Biochemist: The target is a polymorphic toxin type 24 domain-containing protein from Streptomyces, possibly just one domain: MPWCGIDLSSATPHSGRFPNSAKPNEVLVRGKHDGSVTAYAVYDDQGLPIKRVDVDPDSKPHGGVPAPHVLETTRNVNPKTGQTFLTWKKMPRPARPDELPQ

The starting antibody Fv, numbered sequentially along each chain, is: VH: EVQLVESGAEVKKPGASVKVSCKASGYTFTSRFMHWVRQAPGQRLEWMGWINPGFGNAKYSQKFQDRVTITRDTSASTAYMELSSLRSEDTAIYYCARFPGTEYGSSSSSDDDTRSYWGQGTLVTVSS VL: QSALTQPASVSGSPGQSITISCTGTSSYLGDDYAISWFQQHPGKAPKLMLYDASKRPSGVSSRFSGSKSGNTASLTISGLQAEDEADYYCSSNRIMGPHVFGGGTKLTVL

Modelled complex:
Amino acid sequence: MPWCGIDLSSATPHSGRFPNSAKPNEVLVRGKHDGSVTAYAVYDDQGLPIKRVDVDPDSKPHGGVPAPHVLETTRNVNPKTGQTFLTWKKMPRPARPDELPQ
Amino acid sequence: EVQLVESGAEVKKPGASVKVSCKASGYTFTSRFMHWVRQAPGQRLEWMGWINPGFGNAKYSQKFQDRVTITRDTSASTAYMELSSLRSEDTAIYYCARFPGTEYGSSSSSDDDTRSYWGQGTLVTVSS
Amino acid sequence: QSALTQPASVSGSPGQSITISCTGTSSYLGDDYAISWFQQHPGKAPKLMLYDASKRPSGVSSRFSGSKSGNTASLTISGLQAEDEADYYCSSNRIMGPHVFGGGTKLTVL
């Protein structure tokens, strides 16, 4: 039976807080010793984070939204320098089925 | 207390299928992968696959992927392993197992999160 | 074809230290892989002795220690006791990936 979801089997393992930058198009994954995923972070083609998905249903809710949930960034541009910087949205959303590990 | 209780021993003929069950208790069934490991008499441990009981997806050993199906029933807190097209060399003890639930690079949050738990094993005998 | 190679047997006397090796390719023992060690007495289910190469589960004696360097993981048992006589398996896995067992090592305590 085909399963809808993200394939994380080749994602780079990471310990601790996800960094504010990574390699372009990188997916970093935190997991448990049983092989399961706790959370993962997706980075754009400039190495800036797009989202963090908290997968473990035992994770604490964020803003009243239980895991699995997604924290997303908003891109902003400094009008003086043209530099891109990010802000994490305050409210998470429930994860979609295609955002859960397969 | 975490417990994994497997179904009873089975005797099968070559070409048949077997389905072994593993009922879990003492923890949230959907919070940890369930693994299946077999051991033929006098032989090494062989990993067969795991299932994510929450999502229901599974991954199989390349050796078994054409003949094994791992499923679960979350309302019964039970995992299943079905092996088809049995041969005499499939005679083995089949274990379900739950491995540690601690996150890589972090300290354990409880003693039960650092331990493995195994079913008692199910002997499957394949003979003509 | 075993992706993880262990010696078939090792032996030691009570009170000695012994080391069991587990060797693989970077595809099984590289930095992205978690290494575990299991002890198995005859007729019993395996027991996890070490996870993440060197961490002991609750209730496992501090006589058991482990390390990983390059493509080799090692289990060391200090203060060898008669009850340590058993089969020992290393294993490797990656998040959302397959799990692999080594061929096993029979430890004899003389």
């Amino acid at each position: 039976m085909p399963w809808c979801g993200i394939d994380l089997s080749s994602a780079t393992p990471h310990s601790g807080r996800f960094p504010n930058s990574a390699k372009p198009n990188e997916v970093l994954v935190r997991g448990k010793h049983d092989g399961s995923v706790t959370a993962y972070a997706v980075y754009d083609d400039q190495g800036l984070p797009i989202k963090r998905v908290d997968v473990d249903p035992d994770s604490k809710p964020h803003g009243g939204v239980p895991a699995p949930h997604v924290l997303e960034t908003t891109r902003n541009v400094n009008p003086k320098t043209g530099q891109t910087f990010l802000t994490w949205k305050k409210m998470p959303r429930p994860a979609r089925p295609d955002e859960l590990p397969q | 207390e975490v417990q994994l209780v497997e179904s009873g021993a089975e005797v099968k003929k070559p070409g048949a299928s077997v389905k072994v069950s593993c009922k879990a208790s003492g923890y949230t069934f959907t919070s940890r992968f369930m693994h299946w490991v077999r051991q033929a008499p006098g032989q090494r441990l062989e990993w067969m696959g795991w299932i994510n009981p929450g999502f229901g997806n599974a991954k199989y050993s390349q050796k078994f992927q054409d003949r094994v199906t791992i499923t679960r029933d979350t309302s019964a807190s039970t995992a299943y392993m079905e092996l088809s097209s049995l041969r005499s060399e499939d005679t083995a003890i089949y274990y379900c197992a739950r491995f540690p639930g601690t996150e890589y690079g972090s300290s354990s949050s409880s003693d039960d999160d650092t331990r493995s738990y195994w079913g008692q094993g199910t002997l499957v005998t394949v003979s003509s | 074809q075993s992706a993880l190679t262990q010696p078939a047997s090792v032996s030691g006397s009570p009170g000695q230290s012994i080391t069991i090796s587990c060797t693989g390719t970077s595809s099984y023992l590289g930095d992205d892989y978690a290494i575990s060690w299991f002890q198995q007495h005859p007729g019993k289910a395996p027991k996890l002795m070490l996870y993440d190469a060197s961490k002991r589960p609750s209730g496992v004696s501090s006589r058991f220690s482990g390390s990983k360097s390059g493509n080799t993981a090692s289990l060391t048992i200090s203060g060898l006791q008669a009850e340590d006589e058993a089969d020992y398996y290393c294993s490797s896995n990656r998040i959302m990936g397959p799990h692999v067992f080594g061929g096993g090592t029979k430890l004899t305590v003389l």

Structural biologist: All structures and binding effects here are computed, not measured.

Biochemist: Take heavy-chain G101K and Y104S with light-chain A34G and D52T. In CDR-H3, G101 grazes target K32, while Y104 lies against target G31, K32 and H33, pairing backbones with G31. D52 brushes target H33; A34 has no steady contact. How would this variant fare against the starting baseline?

Structural biologist: Likely far worse. No reliable pose emerges, so the responsible replacement is unclear.

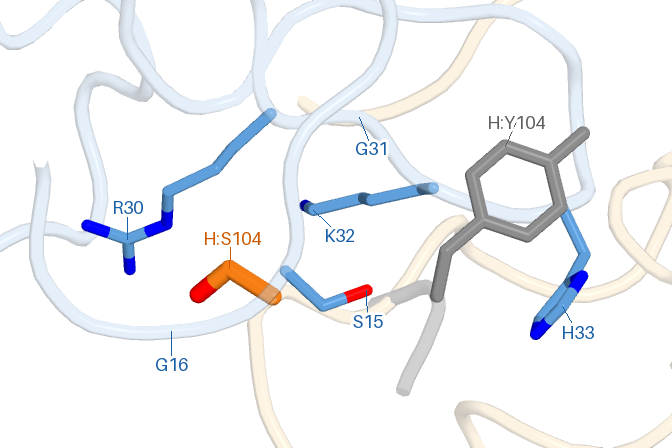
Heavy-chain Y104S, overlaid on the baseline pose near target G31, K32 and H33, with old side chain gray, new orange and target blue. Each close-up shows one of several predicted models, with close polar atoms joined by dashes; the text counts only contacts that most of the models share.

Biochemist: Light-chain R94, in CDR-L3, hydrogen-bonds to the backbone of target S9, S10 and A11 and rests against S10. Should I prioritize R94L?

Structural biologist: No, predicted binding falls sharply, leaving no dependable pose. Leucine's side chain cannot donate hydrogen bonds, so that target loop probably loses an anchor.

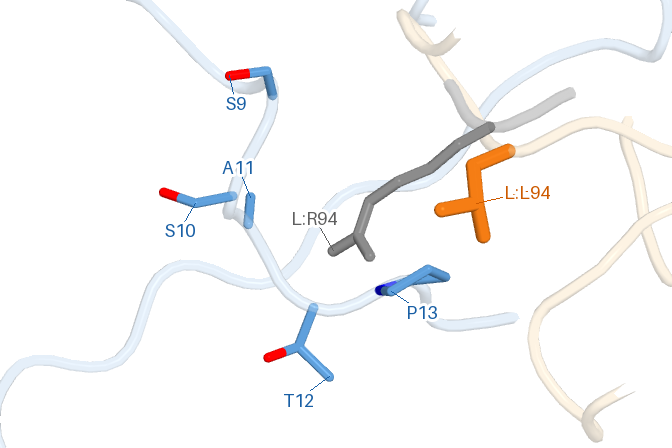
Light-chain R94L beside target S9, S10 and A11.

Biochemist: Consider heavy-chain F33R, F55A, Y104F and G105I. F33, in CDR-H1, covers target D34, G35 and S36, its backbone bonding to D34. F55, in CDR-H2, meets target W3 and L100. Y104 lines target G31 to H33, and G105 grazes target S15. Harmful or helpful?

Structural biologist: Very harmful, as modelled. R33 bonds to target G35's backbone instead of D34, A55 loses steady contact, and F104 trades some packing for target P13. Heavy-chain E103 also loses its salt bridge to target R30 and its hold on T38. These losses plausibly add up.

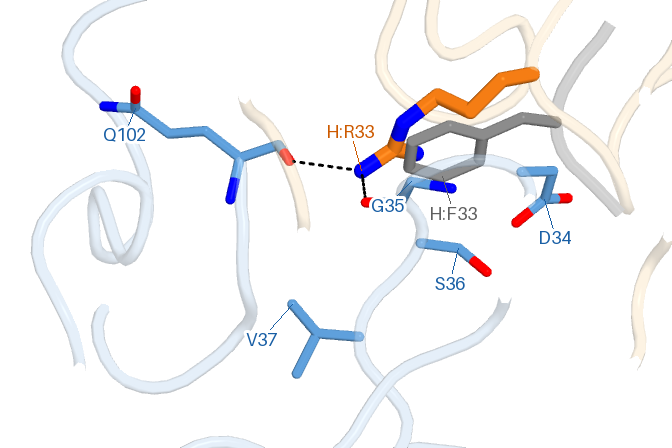
Heavy-chain F33R beside target D34, G35 and S36.

Biochemist: With heavy-chain F33Y alone, altering that ring over target D34 to S36, would the antibody lose grip?

Structural biologist: Yes, its predicted grip loosens. Tyrosine keeps the backbone bond but stops packing against target D34, although heavy-chain T102 and light-chain N93 gain bonds to target H33. The extra hydroxyl may fit poorly against this loop.

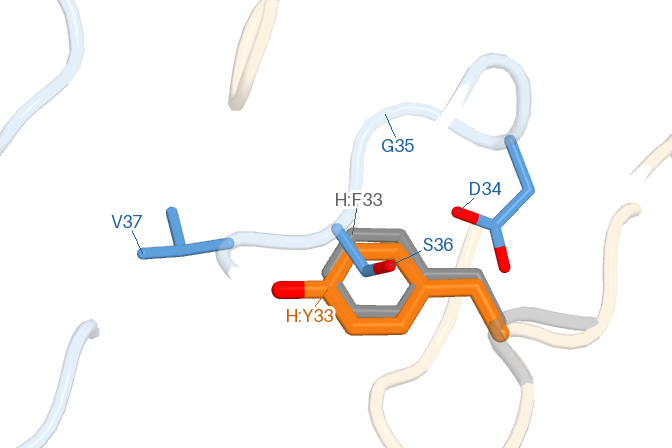
Heavy-chain F33Y beside target D34, G35 and S36.

Biochemist: Now heavy-chain G56Q, N57S and G105E with light-chain D32S. G56 has no steady contact, N57 touches target W3 and Q102 and bonds to Q102's backbone, G105 skims target S15, and D32 meets target P13. Is binding worse or better?

Structural biologist: Worse, most likely. S57 keeps target Q102 but loses W3, E105 gains a bond to target S15, and S32 retains target P13. Those modest changes don't clearly explain the decline.

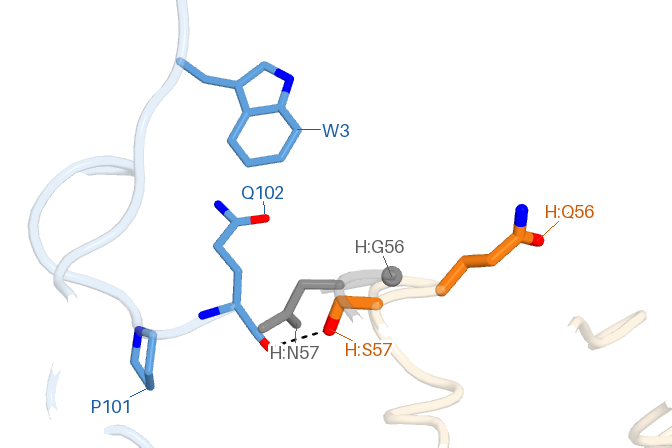
Heavy-chain N57S and G56Q near target W3, P101 and Q102.

Biochemist: How would light-chain R94Y compare, replacing the arginine that holds the backbone of target S9 to A11?

Structural biologist: Likely far worse than the baseline. Tyrosine bonds only to target A11 and leans on P13. As with leucine, I infer that it cannot match arginine's ability to reach several backbone oxygens together.

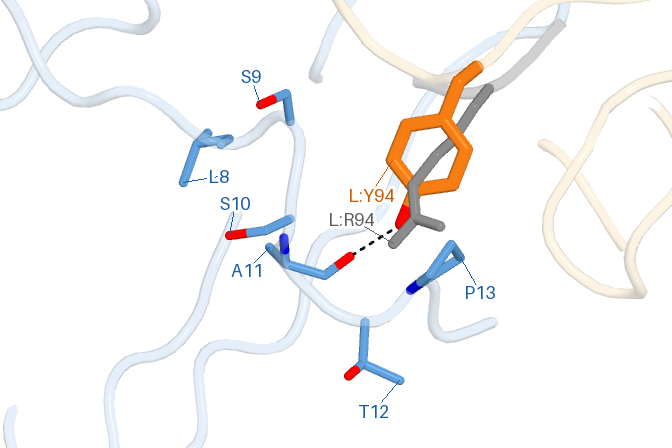
Light-chain R94Y beside target S9 to P13.

Biochemist: Should I prioritize heavy-chain F99K, T102Q and G105S with light-chain M96Q? F99 rests on target D34, T102 pairs backbones with target H33, and G105 brushes target S15. M96, in CDR-L3, touches target S9, V37, P101 and Q102 and pairs backbones with G35.

Structural biologist: No, expected binding falls. The replaced heavy-chain positions keep their contacts, and Q96 adds bonds to the backbone of target L8, S9 and Q102, but light-chain R94 stops packing on target S10. Added hydrogen bonds may not repay the cost of shedding water.

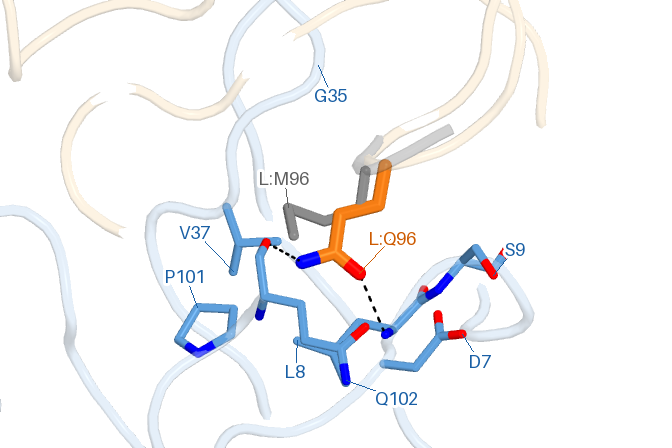
Light-chain M96Q among target L8, S9, V37 and Q102.

Biochemist: Are heavy-chain F33I, F99Y and Y104I with light-chain M96S harmful or helpful? Both phenylalanines touch target D34, Y104 lines target G31 to H33, and M96 spans target S9, V37 and the C-terminus.

Structural biologist: Strongly harmful in the prediction, with no trustworthy pose. All four positions adjoin the target's G31 to V37 stretch, so their disturbances may compound.

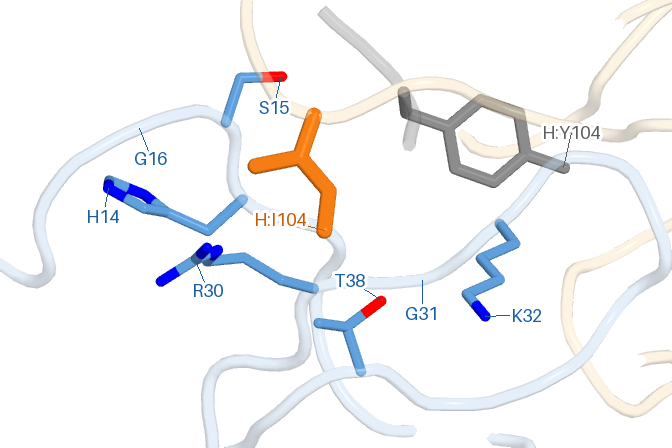
Heavy-chain Y104I overlaid on the baseline pose near target R30, G31 and K32.

Biochemist: Take heavy-chain P100H with light-chain D52S, R94H and I95L. P100 touches target H33 and pairs backbones with D34; D52 grazes target H33. R94 holds target S9 to A11, and I95 sits against target V29, G31 and V37. Would the grip weaken?

Structural biologist: Yes, the modelled grip loosens. H100 preserves its contacts and S52 bonds to target H33, but H94 abandons the target's S9 loop and L95 exchanges target V37 for G35. Arginine's loss is a plausible cause, given its single replacements.

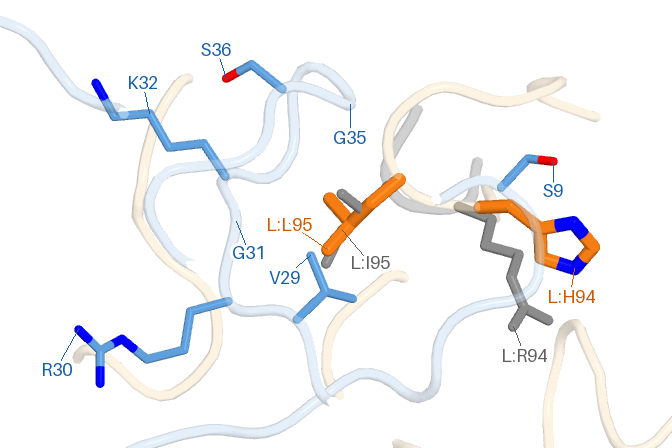
Light-chain I95L and R94H near target S9, V29, G31 and G35.

Biochemist: Does binding get worse or better with heavy-chain F33Y, F55L, P100V and Y104F? F33 covers target D34 to S36, F55 meets target W3 and L100, P100 contacts target H33 and D34, and Y104 lines target G31 to H33.

Structural biologist: Most likely worse. V100 and F104 keep their backbone bonds, but Y33 retains only target S36 and L55 only target L100. F33Y is unfavorable alone and may contribute here.

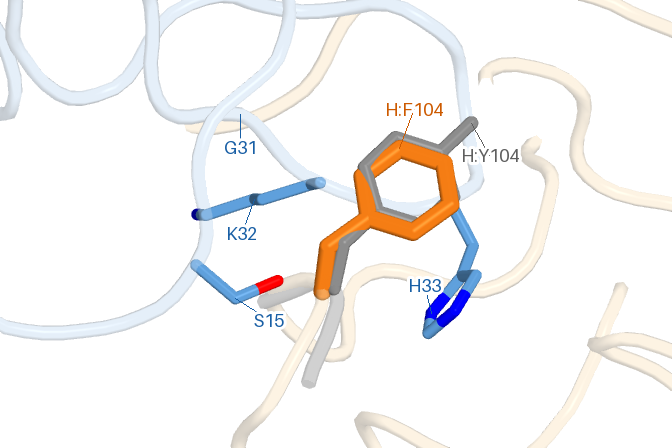
Heavy-chain Y104F beside target G31, K32 and H33.

Biochemist: How would light-chain M96A fare? That methionine reaches target S9, V37, P101 and Q102, with its backbone bonded to G35.

Structural biologist: Likely better than the baseline. Alanine gives up that packing, keeps the G35 bond and touches target L8. Perhaps a small side chain lets CDR-L3 settle without crowding or immobilizing a flexible methionine. This variant becomes the baseline.

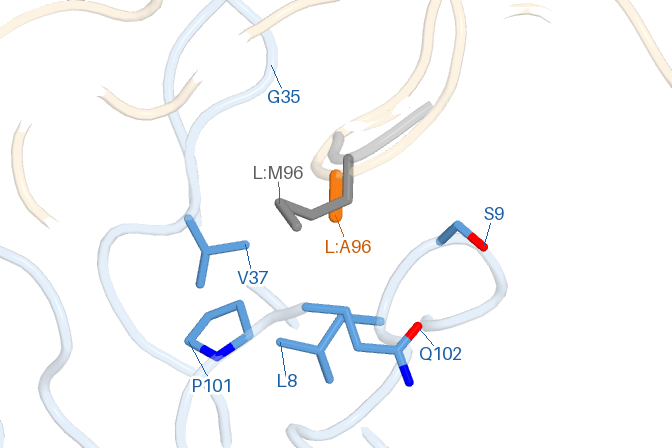
Light-chain M96A among target L8, S9, G35 and V37.

Biochemist: On that baseline, should I prioritize heavy-chain F33N, F55Y and Y104V with light-chain A34F? F33 covers target D34 to S36, F55 touches target L100, and Y104 meets target K32 and H33 while bonding to G31. A34, in CDR-L1, has no steady contact.

Structural biologist: Yes, predicted binding rises. N33 adds a bond to target D34's backbone. Y55 bonds to target V55's backbone and packs against V55 and P68. V104 keeps the G31 pairing, while F34 reaches target H33, as does light-chain N93 through a backbone contact. Better polar matching and new packing probably help, though no replacement is isolated. All four join the baseline.

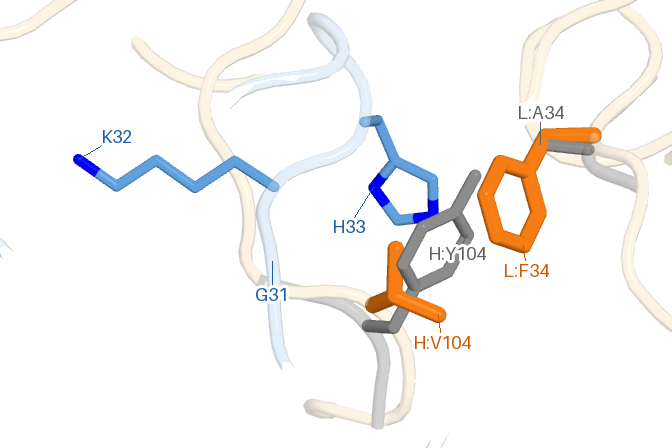
Heavy-chain Y104V and light-chain A34F around target G31, K32 and H33.

Biochemist: Consider heavy-chain R32P, F99N and T102N with light-chain I95K. R32 sits near the like-charged target K32, F99 rests on target D34, T102 hydrogen-bonds to target H33, and I95 packs against target V29, R30, G31 and V37. Harmful or helpful?

Structural biologist: Very harmful, by prediction, and no convincing pose remains. Any relief of repulsion may be outweighed by proline distorting CDR-H1 or lysine pressing against the target's valines and R30.

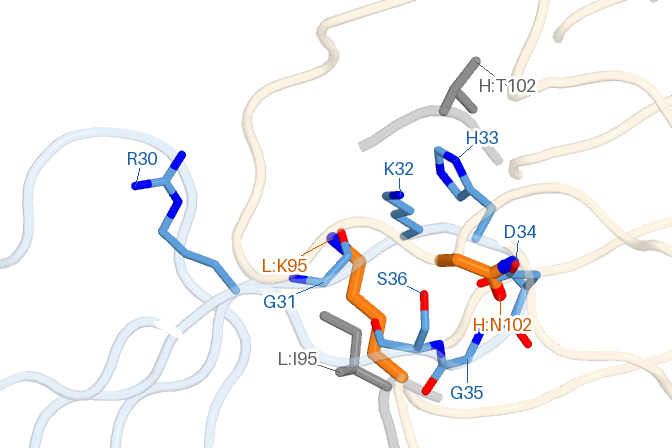
Light-chain I95K and heavy-chain T102N overlaid on the baseline pose near target R30 to S36.

Biochemist: Would light-chain I95S alone lose grip, replacing the isoleucine against target V29 to G31 and V37?

Structural biologist: Yes, the computed grip loosens drastically, with no reliable pose. Small, polar serine probably cannot cover the nonpolar patch formed by those valines.

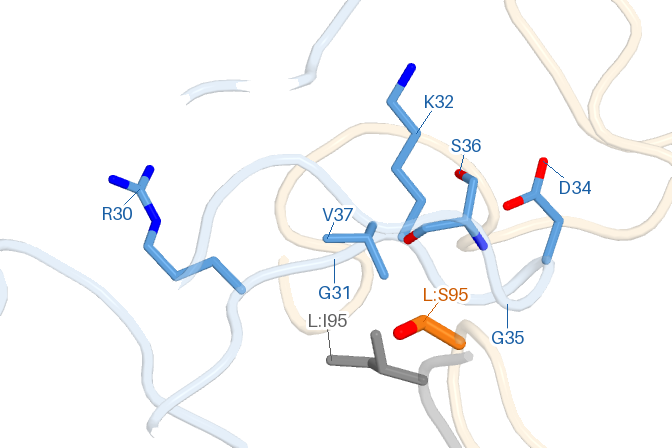
Light-chain I95S overlaid on the baseline pose near target R30, G31 and V37.

Biochemist: What about heavy-chain N33F, Y55F and V104I with light-chain F34V? N33 bonds to target D34, Y55 holds target V55 and P68, V104 lines target G31 to H33, and F34 touches target H33. Worse or better?

Structural biologist: Worse, most likely. I104 and V34 keep their contacts, but F33 loses the bond to target D34's backbone, and F55 returns to target W3 and L100. That suggests the amide and hydroxyl matter, without separating their effects.

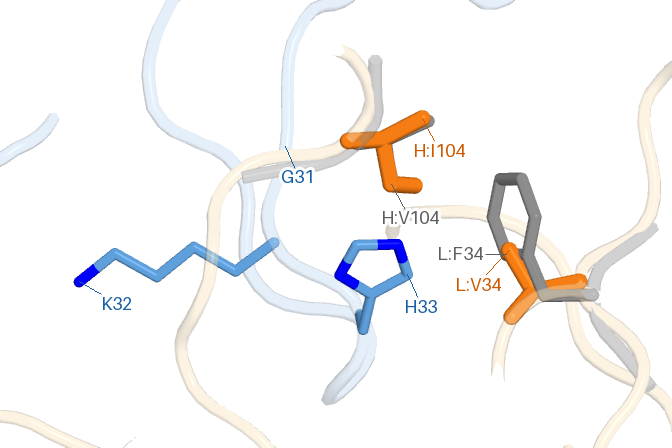
Heavy-chain V104I and light-chain F34V around target G31, K32 and H33.

Biochemist: How would heavy-chain N33S, W50Q and Y55M with light-chain R94T fare? N33 bonds to target D34, W50 grazes target G35 and Q102, Y55 bonds to target V55, and R94 to target S9 and A11.

Structural biologist: Likely far worse than the baseline. S33, Q50 and T94 only skim the target. M55 packs against target V55, P68, L100 and P101 but makes no hydrogen bond. Heavy-chain E103 loses its salt bridge and N57 its bond to target Q102. Extra packing apparently cannot replace these polar anchors.

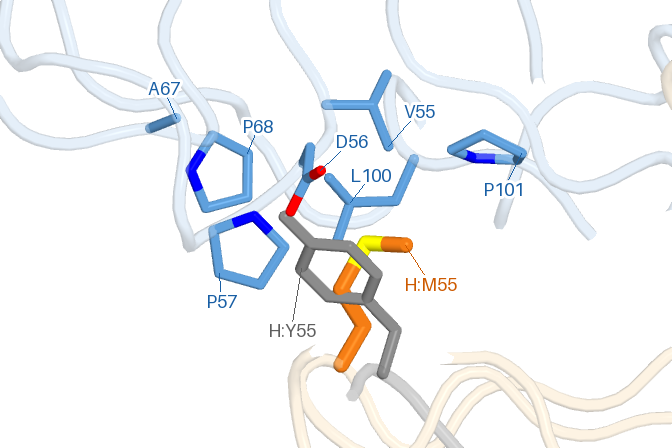
Heavy-chain Y55M among target V55, P68, L100 and P101.

Biochemist: Should I prioritize heavy-chain F99N and E103T with light-chain I95N and A96Q? F99 rests on target D34, E103 forms a salt bridge with target R30, I95 covers target V29 and V37, and A96 touches target L8 and bonds to G35.

Structural biologist: No, predicted binding falls steeply, without a credible pose. Losing both a charge pair and nonpolar packing could explain it, but individual effects are unresolved.

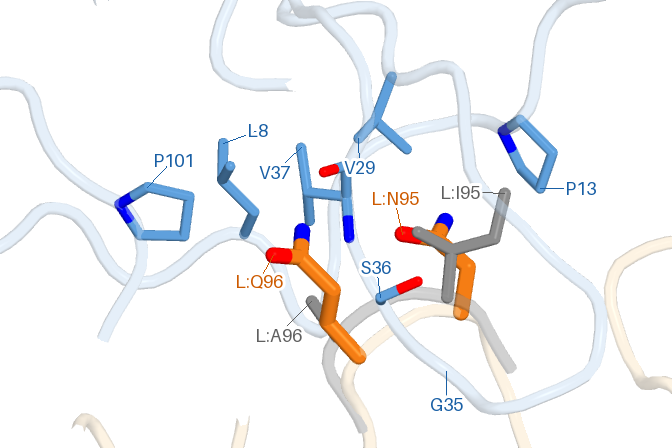
Light-chain I95N and A96Q overlaid on the baseline pose near target L8, V29 and V37.

Biochemist: Which design comes out best overall?

Structural biologist: The one carrying heavy-chain F33N, F55Y and Y104V with light-chain A34F and M96A, predicted to bind better than the start: VH: EVQLVESGAEVKKPGASVKVSCKASGYTFTSRNMHWVRQAPGQRLEWMGWINPGYGNAKYSQKFQDRVTITRDTSASTAYMELSSLRSEDTAIYYCARFPGTEVGSSSSSDDDTRSYWGQGTLVTVSS VL: QSALTQPASVSGSPGQSITISCTGTSSYLGDDYFISWFQQHPGKAPKLMLYDASKRPSGVSSRFSGSKSGNTASLTISGLQAEDEADYYCSSNRIAGPHVFGGGTKLTVL

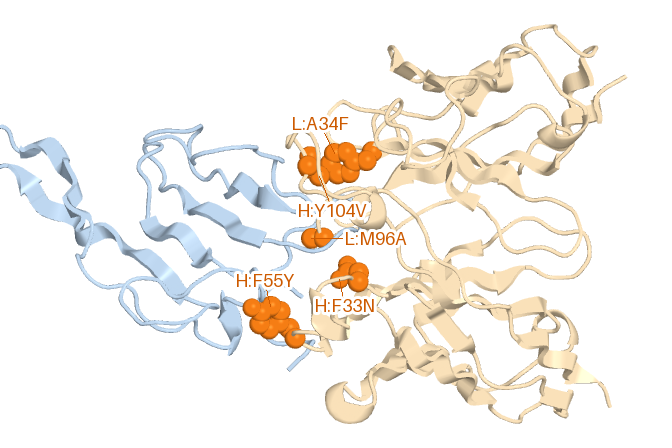
The whole final complex, with target pale blue, binder pale orange and side chains differing from the start as orange spheres.

Biochemist: What does this target want from a binder?

Structural biologist: The predictions favor backbone pairing along target G31 to G35, supplied by heavy-chain P100, T102 and V104 and light-chain A96. Single replacements give the clearest side-chain preferences, all in the light chain: arginine at 94 for the target's S9 to A11 backbone, nonpolar isoleucine at 95 over target V29 and V37, and small alanine at 96.

With support only from combined replacements, they favor heavy-chain N33 at target D34, heavy-chain Y55 at target V55 and P68, and compact heavy-chain V104 with aromatic light-chain F34 around target H33. Acidic heavy-chain E103 appears worth keeping opposite target R30. They disfavor replacing light-chain R94, polar residues at light-chain 95, tyrosine at heavy-chain 33, and giving up established anchors for extra contacts elsewhere.